Mutations in a minibinder for a COQ10 START domain protein

The starting design is a helical minibinder of 77 residues that rests its second, third and fourth helices against the coenzyme Q-binding protein COQ10 START domain-containing protein from a Planctomycetota bacterium. All structures and binding effects described here are computed, and none is an experimental result.

Target sequence: MYRASREFVEDQVPPEVLLDVVYDVAAYPQFVRGVRRVEVLEDDGQRVLARFTAGVAGLEFQYTLECERDERAVRWRRVAGDFRAAEGRLVHLGGQRFLYENAMDPGFAVPGFAVRFVLERSLPRLIREFRERARERVAQPGAPPGR

Starting design: SVEELEEAFEKIRKLYEKDPEKAQEEFLILLDDIMDGKFGNLSDEEVSKAFNKFLAKLDEEGRKIFKASARLYIMNQ

Folding the sequences together gives this model.
């Protein structure tokens, strides 16, 4: 299991907006690198089960995530599809501070530095994508949700 | 452009002969560059063809390694 985490400050949006952006998985194709489609299977407002289609370089794969939220956090885990295990969370630590954690077991042989590289380089990018989307949503109230 | 992308893949293929771990790291960076639009607004088909040409010049172990690396790259987005 490869793990990566990053604590960061986001001071331009209310914390609930950032949590909403992360929970709104249906919108990911609009702004998350490589995500092409998200099919929401279940969503009761605090739990969403969704099938993702993602790709690069002519490769495409599908996986299903279960995401749960409360007032302080969004947590997710892979429940089906590619990869052996994947899980993560975004937690509001209080004030303007957040903790993003991700962990995965790819289930196939990849050199450890490559897995670490993806987690350590992709993680800052994903945090930036979420932060930028949240800032756009605040600047443009009424921007459509992903459904 | 496609030509620039194919040149970038060829640099990685040559590097793989000398330093396989470095070549894999450069490959992940190349995927970032593709997604950032460094080579222009290429279609998925254009990128796929360039990647397949690159894979075709590798031995079986190399093809397995770079396909797995690309899959790993995507799953962490």
């Amino acid at each position: 299991m490869y793990r990566a985490s990053r604590e960061f400050v986001e001071d331009q949006v209310p914390p609930e907006v950032l949590l909403d952006v992360v929970y709104d998985v249906a919108a990911y194709p609009q702004f998350v690198r490589g995500v092409r489609r998200v099919e929401v299977l279940e969503d009761d407002g605090q739990r969403v089960l969704a099938r993702f289609t993602a790709g690069v370089a002519g490769l495409e794969f599908q996986y299903t995530l279960e995401c749960e939220r409360d007032e302080r956090a969004v947590r997710w885990r892979r429940v089906a599809g590619d990869f052996r295990a994947a899980e993560g969370r975004l937690v509001h630590l209080g004030g303007q501070r957040f903790l993003y954690e991700n962990a995965m077991d790819p289930g196939f042989a990849v050199p450890g530095f490559a897995v670490r590289f993806v987690l350590e380089r992709s993680l800052p990018r994903l945090i930036r994508e979420f932060r930028e989307r949240a800032r756009e949503r605040v600047a443009q109230p009424g921007a459509p949700p992903g459904r | 452009s496609v030509e620039e992308l194919e040149e970038a893949f060829e640099k990685i293929r040559k590097l793989y002969e000398k330093d396989p771990e470095k070549a894999q790291e450069e490959f992940l960076i190349l995927l970032d560059d593709i997604m950032d639009g460094k080579f222009g607004n290429l279609s998925d088909e254009e990128v796929s063809k360039a990647f397949n040409k690159f894979l075709a010049k590798l031995d079986e172990e190399g093809r397995k390694i770079f396909k797995a690396s690309a899959r790993l790259y995507i799953m962490n987005q």

Binder helix 2 lies along the target helix bearing F113, F117 and V118, and its acidic end meets target R33 and R125. Helix 3 reaches target R36, A57 and L59, while helix 4 covers a hydrophobic surface that includes target F61, F83, M104 and F108. Each mutant is compared with the parent sequence, the best design so far, and its mutations carry forward only if it becomes the new parent.

The first mutant combines I29K, D32E, M35S and I74M. In the binder, I29 touches target F117, D32 pairs with target R33 and R125, M35 meets target R33 and V56, and I74 covers target A54, G55, V56 and F61. Computed binding goes down. K29 and M74 keep the old contacts, but E32 switches to target R121 and S35 loses target V56, so the cost may lie near the end of helix 2.

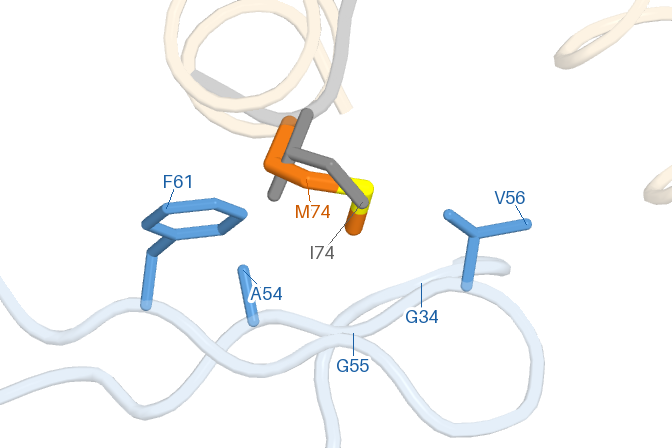
I74M, with the old side chain in gray, the new one in orange, and target G34, A54, G55, V56 and F61 in blue. Only one of the repeated predictions is pictured each time, with dashes for its possible hydrogen bonds; the description keeps to bonds found in a majority of the models.

I74A alone trims the helix 4 isoleucine lying across target A54 to V56 and F61. Predicted binding is about the same, and the parent stays. Alanine still reaches target G55 and F61, which suggests that the extra bulk contributes little.

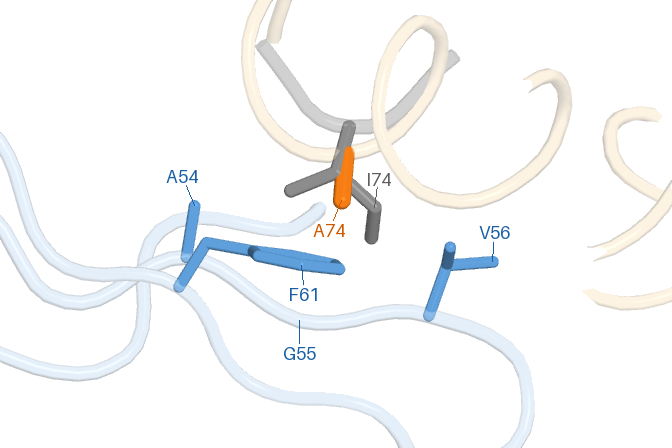
I74A beside target A54, G55, V56 and F61.

M75T replaces the neighboring methionine, which rests against target F61 and F83. The calculation shows no clear preference. Threonine keeps both aromatic partners, adds target Y63 and makes a backbone hydrogen bond with target R78, perhaps offsetting its smaller hydrophobic surface.

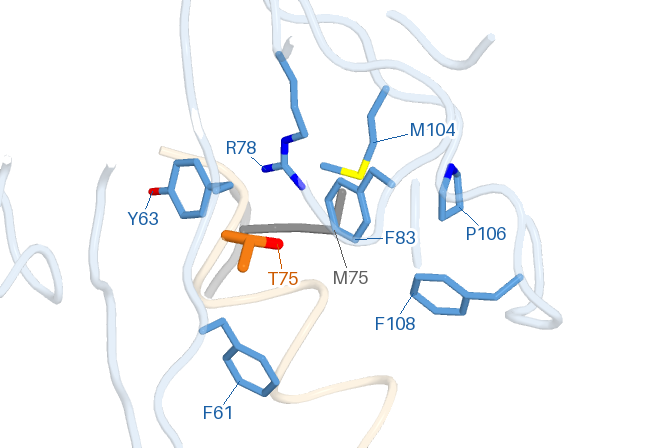
M75T among target F61, Y63, R78 and F83.

Q24L changes a helix 2 glutamine that lies against target P111 and F113. This mutant is a better predicted binder and becomes the parent sequence. Leucine touches the same residues. Proline and phenylalanine rings offer little to a polar amide, so a hydrocarbon side chain probably suits them better.

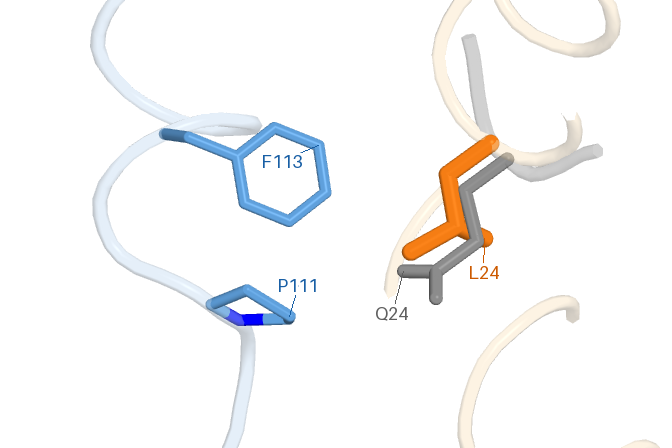
Q24L next to target P111 and F113.

R71G, L72I, Y73E and I74Q rewrite a stretch of helix 4. Binder R71 pairs with target D82 and touches F61 and F108; L72 sits among target M104, A114, V115 and V118; Y73 hydrogen bonds to target R33; and I74 covers the patch around target V56. Computed binding falls sharply. Glycine gives up the salt bridge and most contact, and I72 loses target A114 and V115. New polar bonds, from E73 to target R125 and Q74 to target G55, apparently cannot compensate, and glycine may also loosen the helix.

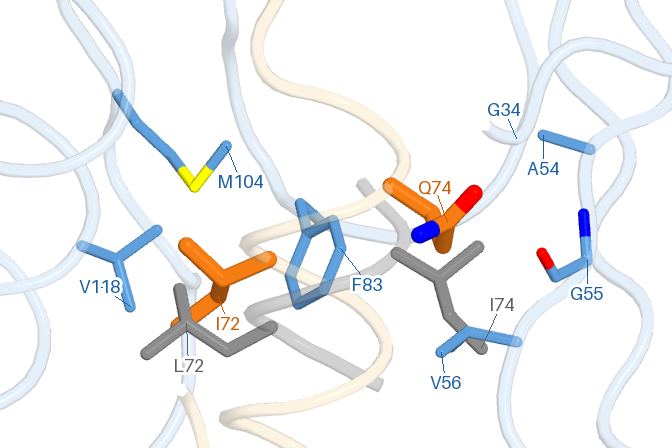
I74Q and L72I with target G55, V56, F83, M104 and V118.

M35E, R71W, M75W and Q77E come together. In the parent, M35 meets target R33 and V56, R71 pairs with target D82, M75 touches target F83 and F108, and Q77 hydrogen bonds to target R125. The calculation strongly disfavors the set. The binder shifts, both tryptophans reach target Y63, and that salt bridge and hydrogen bond disappear. The two large rings may not fit the original arrangement.

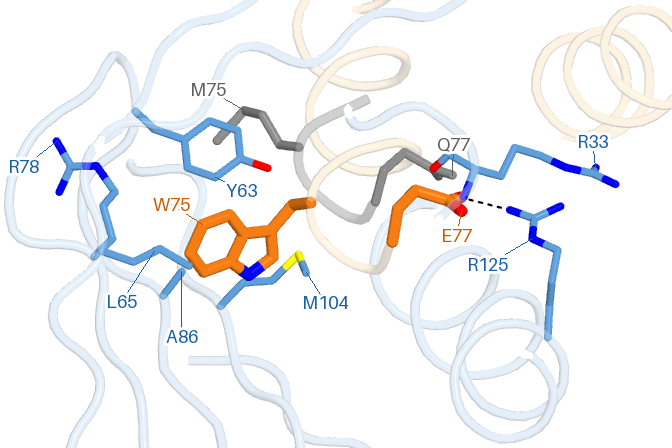
M75W and Q77E with target R33, Y63, L65, A86 and R125.

I74A is tried on the parent carrying L24, where the isoleucine touches target L59 as well as its earlier partners. Computed binding hardly moves. Alanine retains target V56 and F61, and that smaller footprint seems sufficient.

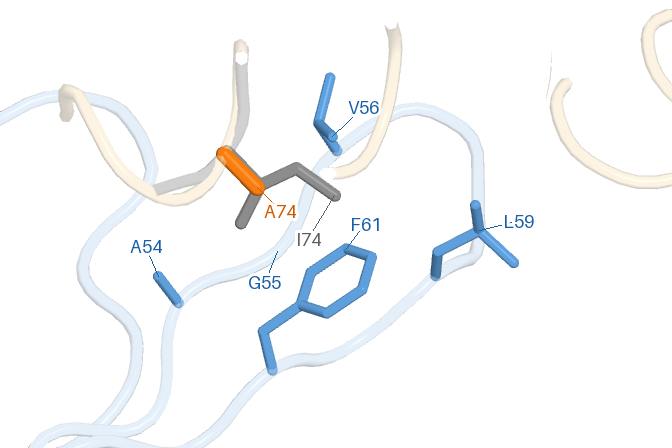
I74A near target V56, L59 and F61.

M35T alters the helix 2 methionine that spans target R33 and V56. It is predicted to weaken binding. Threonine keeps only target R33, probably because it is too short to reach the valine, and its branched side chain is also less suited to a helix.

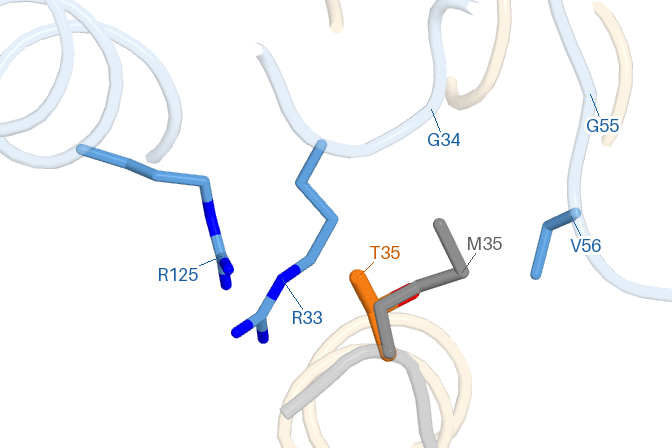
M35T beside target R33, G34 and V56.

E25V, L28V, D44W and R71V involve all three contacting helices. Binder E25 lies on target F113 and F117, L28 lies on target F117 and V118, and D44 and R71 form salt bridges with target R36 and D82, respectively. The result is a poorer predicted binder. V25 and V28 keep their partners and W44 spreads over the target loop around G58, but both salt bridges vanish and V71 loses target F108. Those losses may outweigh the added surface.

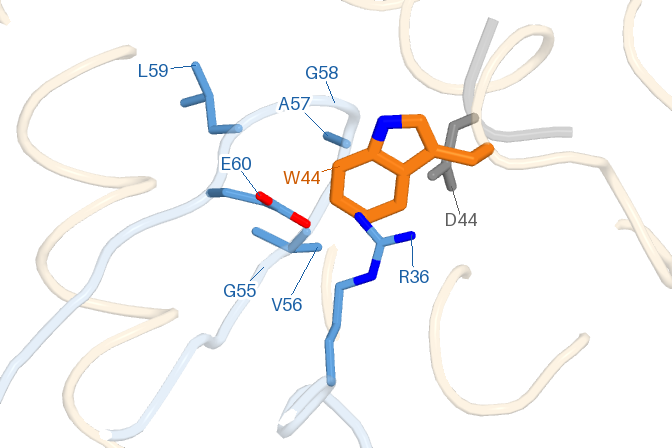
D44W with target R36 and the stretch from G55 to E60.

A68D changes a helix 4 alanine facing target F108. Computed binding drops. Aspartate still touches the ring, while binder R71 loses its contact with it. The likely cost is holding a charge, which prefers water, against a nonpolar surface.

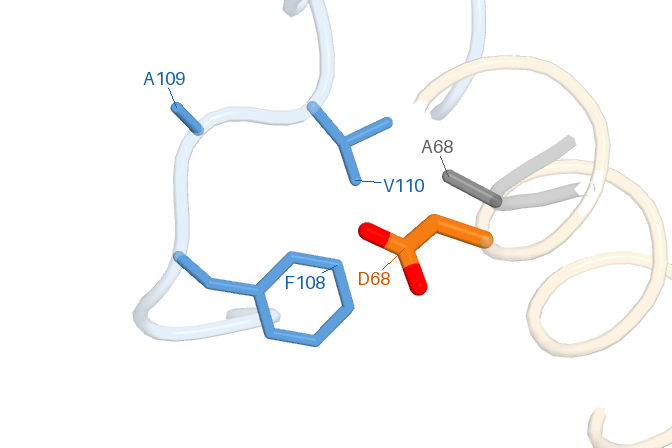
A68D beside target F108, A109 and V110.

L28F puts an aromatic ring in place of the helix 2 leucine touching target F117 and V118. The calculation favors it, and F28 joins L24 in the parent sequence. Phenylalanine keeps both contacts and extends to target A114, plausibly filling the space along the target helix more completely.

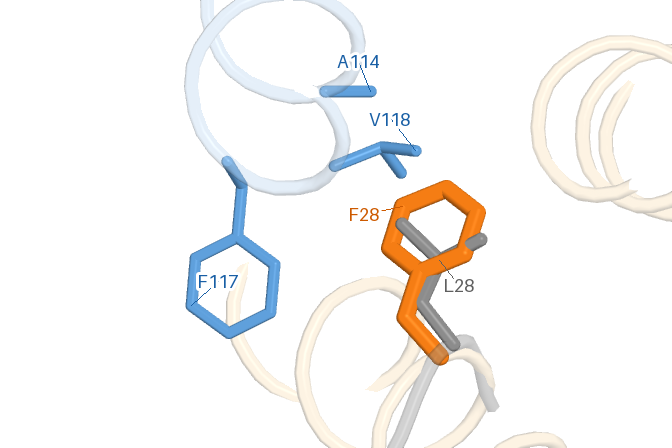
L28F against target A114, F117 and V118.

With F28 in place, I74A again shortens the side chain covering target A54 to V56, L59 and F61. The prediction is essentially unchanged. Alanine now touches only target F61, further evidence that a residue with broad contacts can be dispensable.

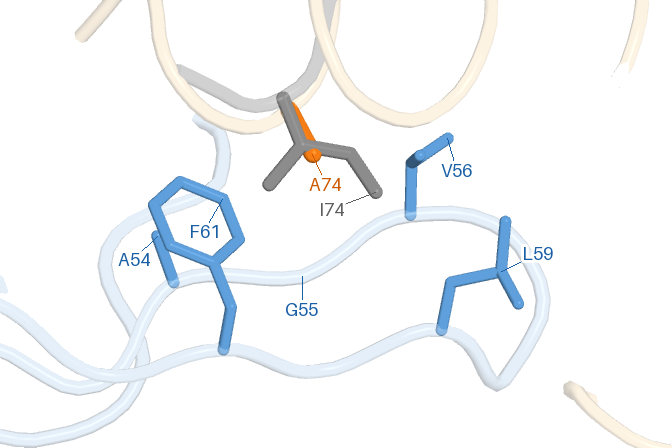
I74A facing target A54, G55, V56, L59 and F61.

The next mutant carries E21D, D36S, I74E and M75Q. Binder E21 touches target F113, D36 pairs with target R33, I74 covers the patch around target V56, and M75 meets target D82, F83, M104 and F108. It is a much poorer predicted binder. Target R33 loses its bonds to binder positions 36 and 73, E74 puts a charge on a hydrophobic patch, and Q75 leaves target M104 and F108. Any of these could contribute.

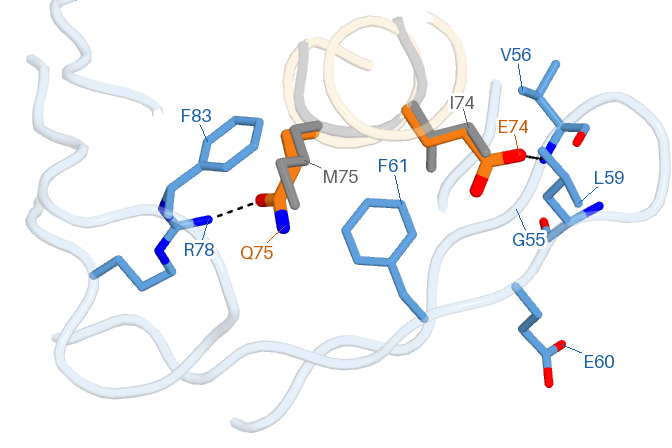
I74E and M75Q among target V56, L59, F61, R78 and F83.

E25I, M35R, F51L and L72Q are made together. Binder E25 touches target F117, M35 spans target R33 and V56, F51 grazes target L59, and L72 nestles among target M104, A114, V115 and V118. These mutations are predicted to weaken binding greatly. R35 brings a positive charge close to target R125, and target R33 loses its bonds to binder D32 and Y73. Q72 places an amide among nonpolar residues. Repulsion and a buried polar group are both plausible causes.

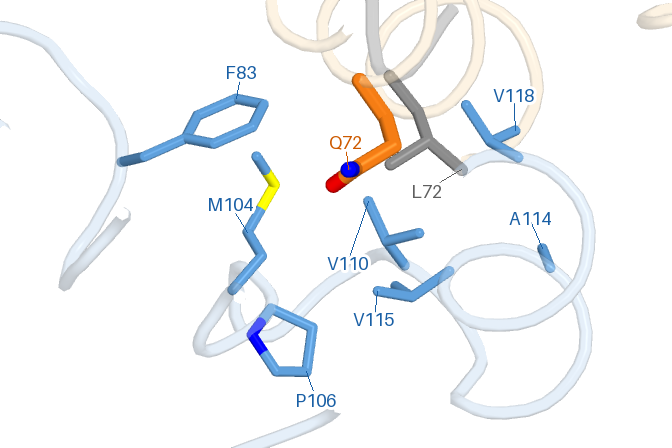
L72Q among target F83, M104, A114, V115 and V118.

S48L replaces a helix 3 serine that hydrogen bonds to the backbone of target G58. Computed binding stays level, so serine remains. Leucine loses the bond and only brushes target L59, suggesting that this bond matters little.

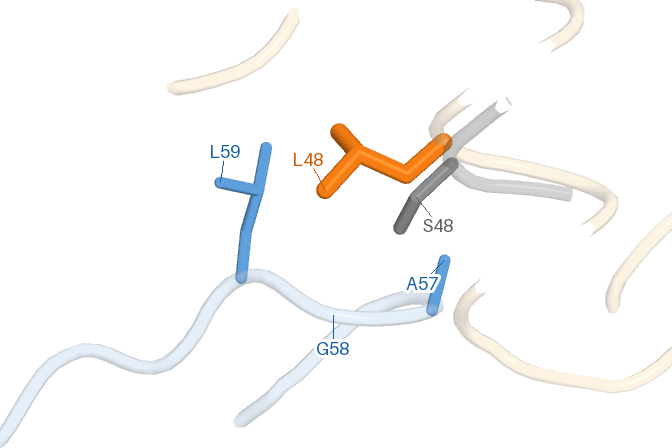
S48L beside target A57, G58 and L59.

L24I, E25K, I65E and S69L alter helices 2 and 4. Binder L24 touches target F113 and E25 touches target F117, while I65 has no steady partner and S69 scarcely reaches target V110. Computed binding goes up, and all four enter the parent sequence. L69 now rests on target V110, K25 lies along target F113 and F117, I24 keeps target F113, and E65 grazes target P111. Added nonpolar contact from L69 and the lysine's long stem may explain the gain, though no mutation is tested separately.

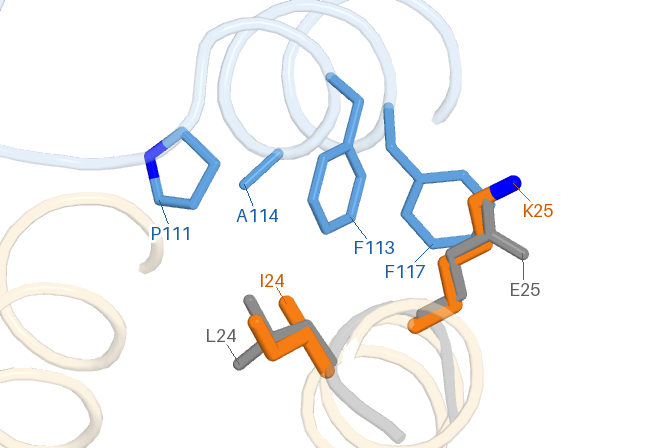
L24I and E25K with target P111, F113, A114 and F117.

E21W, D32W, M35D and V47H follow. Binder E21 touches target F113, D32 pairs with target R33 and R121, M35 meets target R33 and V56, and V47 touches target A57. The mutant is heavily disfavored by the calculation. W21 and H47 keep their partners, but W32 trades its salt bridges for contact along the target helix, and D35 loses target V56. The target's arginines probably need an acidic partner at binder position 32 more than a large ring.

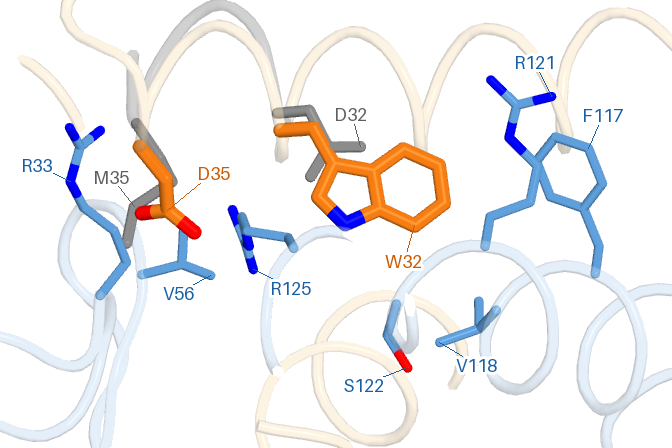
D32W and M35D with target R33, V56, F117, R121 and R125.

S48L is repeated on the current parent, whose serine still bonds to the backbone of target G58. It makes no appreciable difference to predicted binding. Leucine settles against target L59 this time, while binder Q77 loses its hydrogen bonds to target R33 and R125, so gains and losses may cancel.

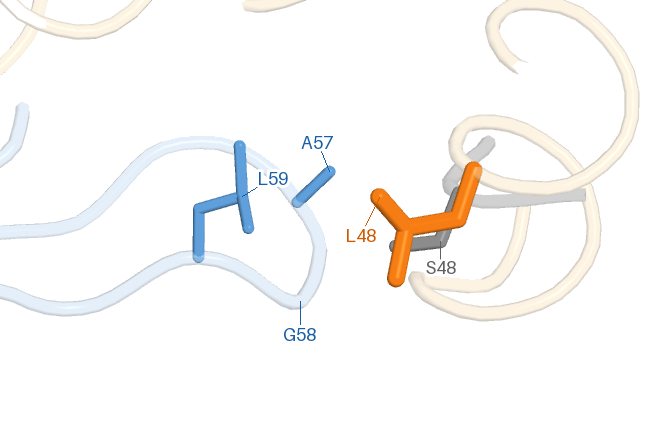
S48L near target A57, G58 and L59.

M35E, D44Y, R71K and L72V are combined. Binder M35 spans target R33 and V56, D44 pairs with target R36, R71 lies against target F61 and F108, and L72 meets target M104, F108, A114 and V115. Computed binding holds about steady, and the parent is kept. E35 retains both partners, Y44 hydrogen bonds to the backbone of target G58, K71 pairs with target D82, and V72 stays in hydrophobic surroundings. Each replacement seems to preserve or substitute for the old role.

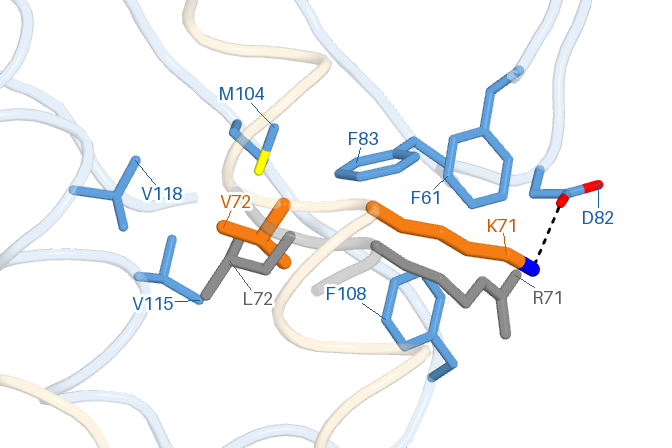
L72V and R71K among target F61, D82, F83, F108 and V115.

The best design overall differs from the start by Q24I, E25K, L28F, I65E and S69L. It is a far better predicted binder than the starting design, and its interface is modelled with confidence.

Final design: SVEELEEAFEKIRKLYEKDPEKAIKEFFILLDDIMDGKFGNLSDEEVSKAFNKFLAKLDEEGRKEFKALARLYIMNQ

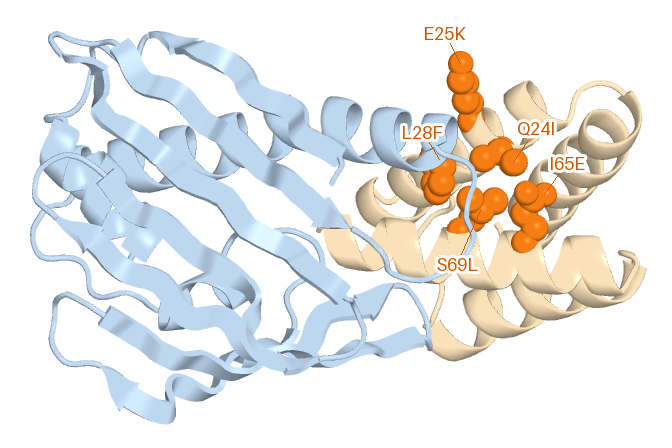
The final complex, with the target in pale blue, the binder in pale orange and the side chains that differ from the start as orange spheres.

The predictions favor a binder that covers the target helix from F113 to V118 with nonpolar surface. The clearest evidence, from single mutations, supports leucine at binder position 24 and phenylalanine at 28. I24, K25, E65 and L69 are supported only as a group. On helix 4, the favored pattern is alanine at 68, a long positive side chain at 71 near target D82 and F108, and an aliphatic residue at 72. Near target R33, the best designs keep aspartates at binder positions 32 and 36, with a side chain at 35 long enough to reach target V56.

Binder positions 48, 74 and 75 tolerate leucine, alanine and threonine, respectively, without predicted gain. The calculation argues against aspartate at 68 and threonine at 35. Less certainly, because these changes come in combinations, it also disfavors polar residues at 72 and 74, paired tryptophans at 71 and 75, and either removing the acids or adding a positive charge beside the target's arginines.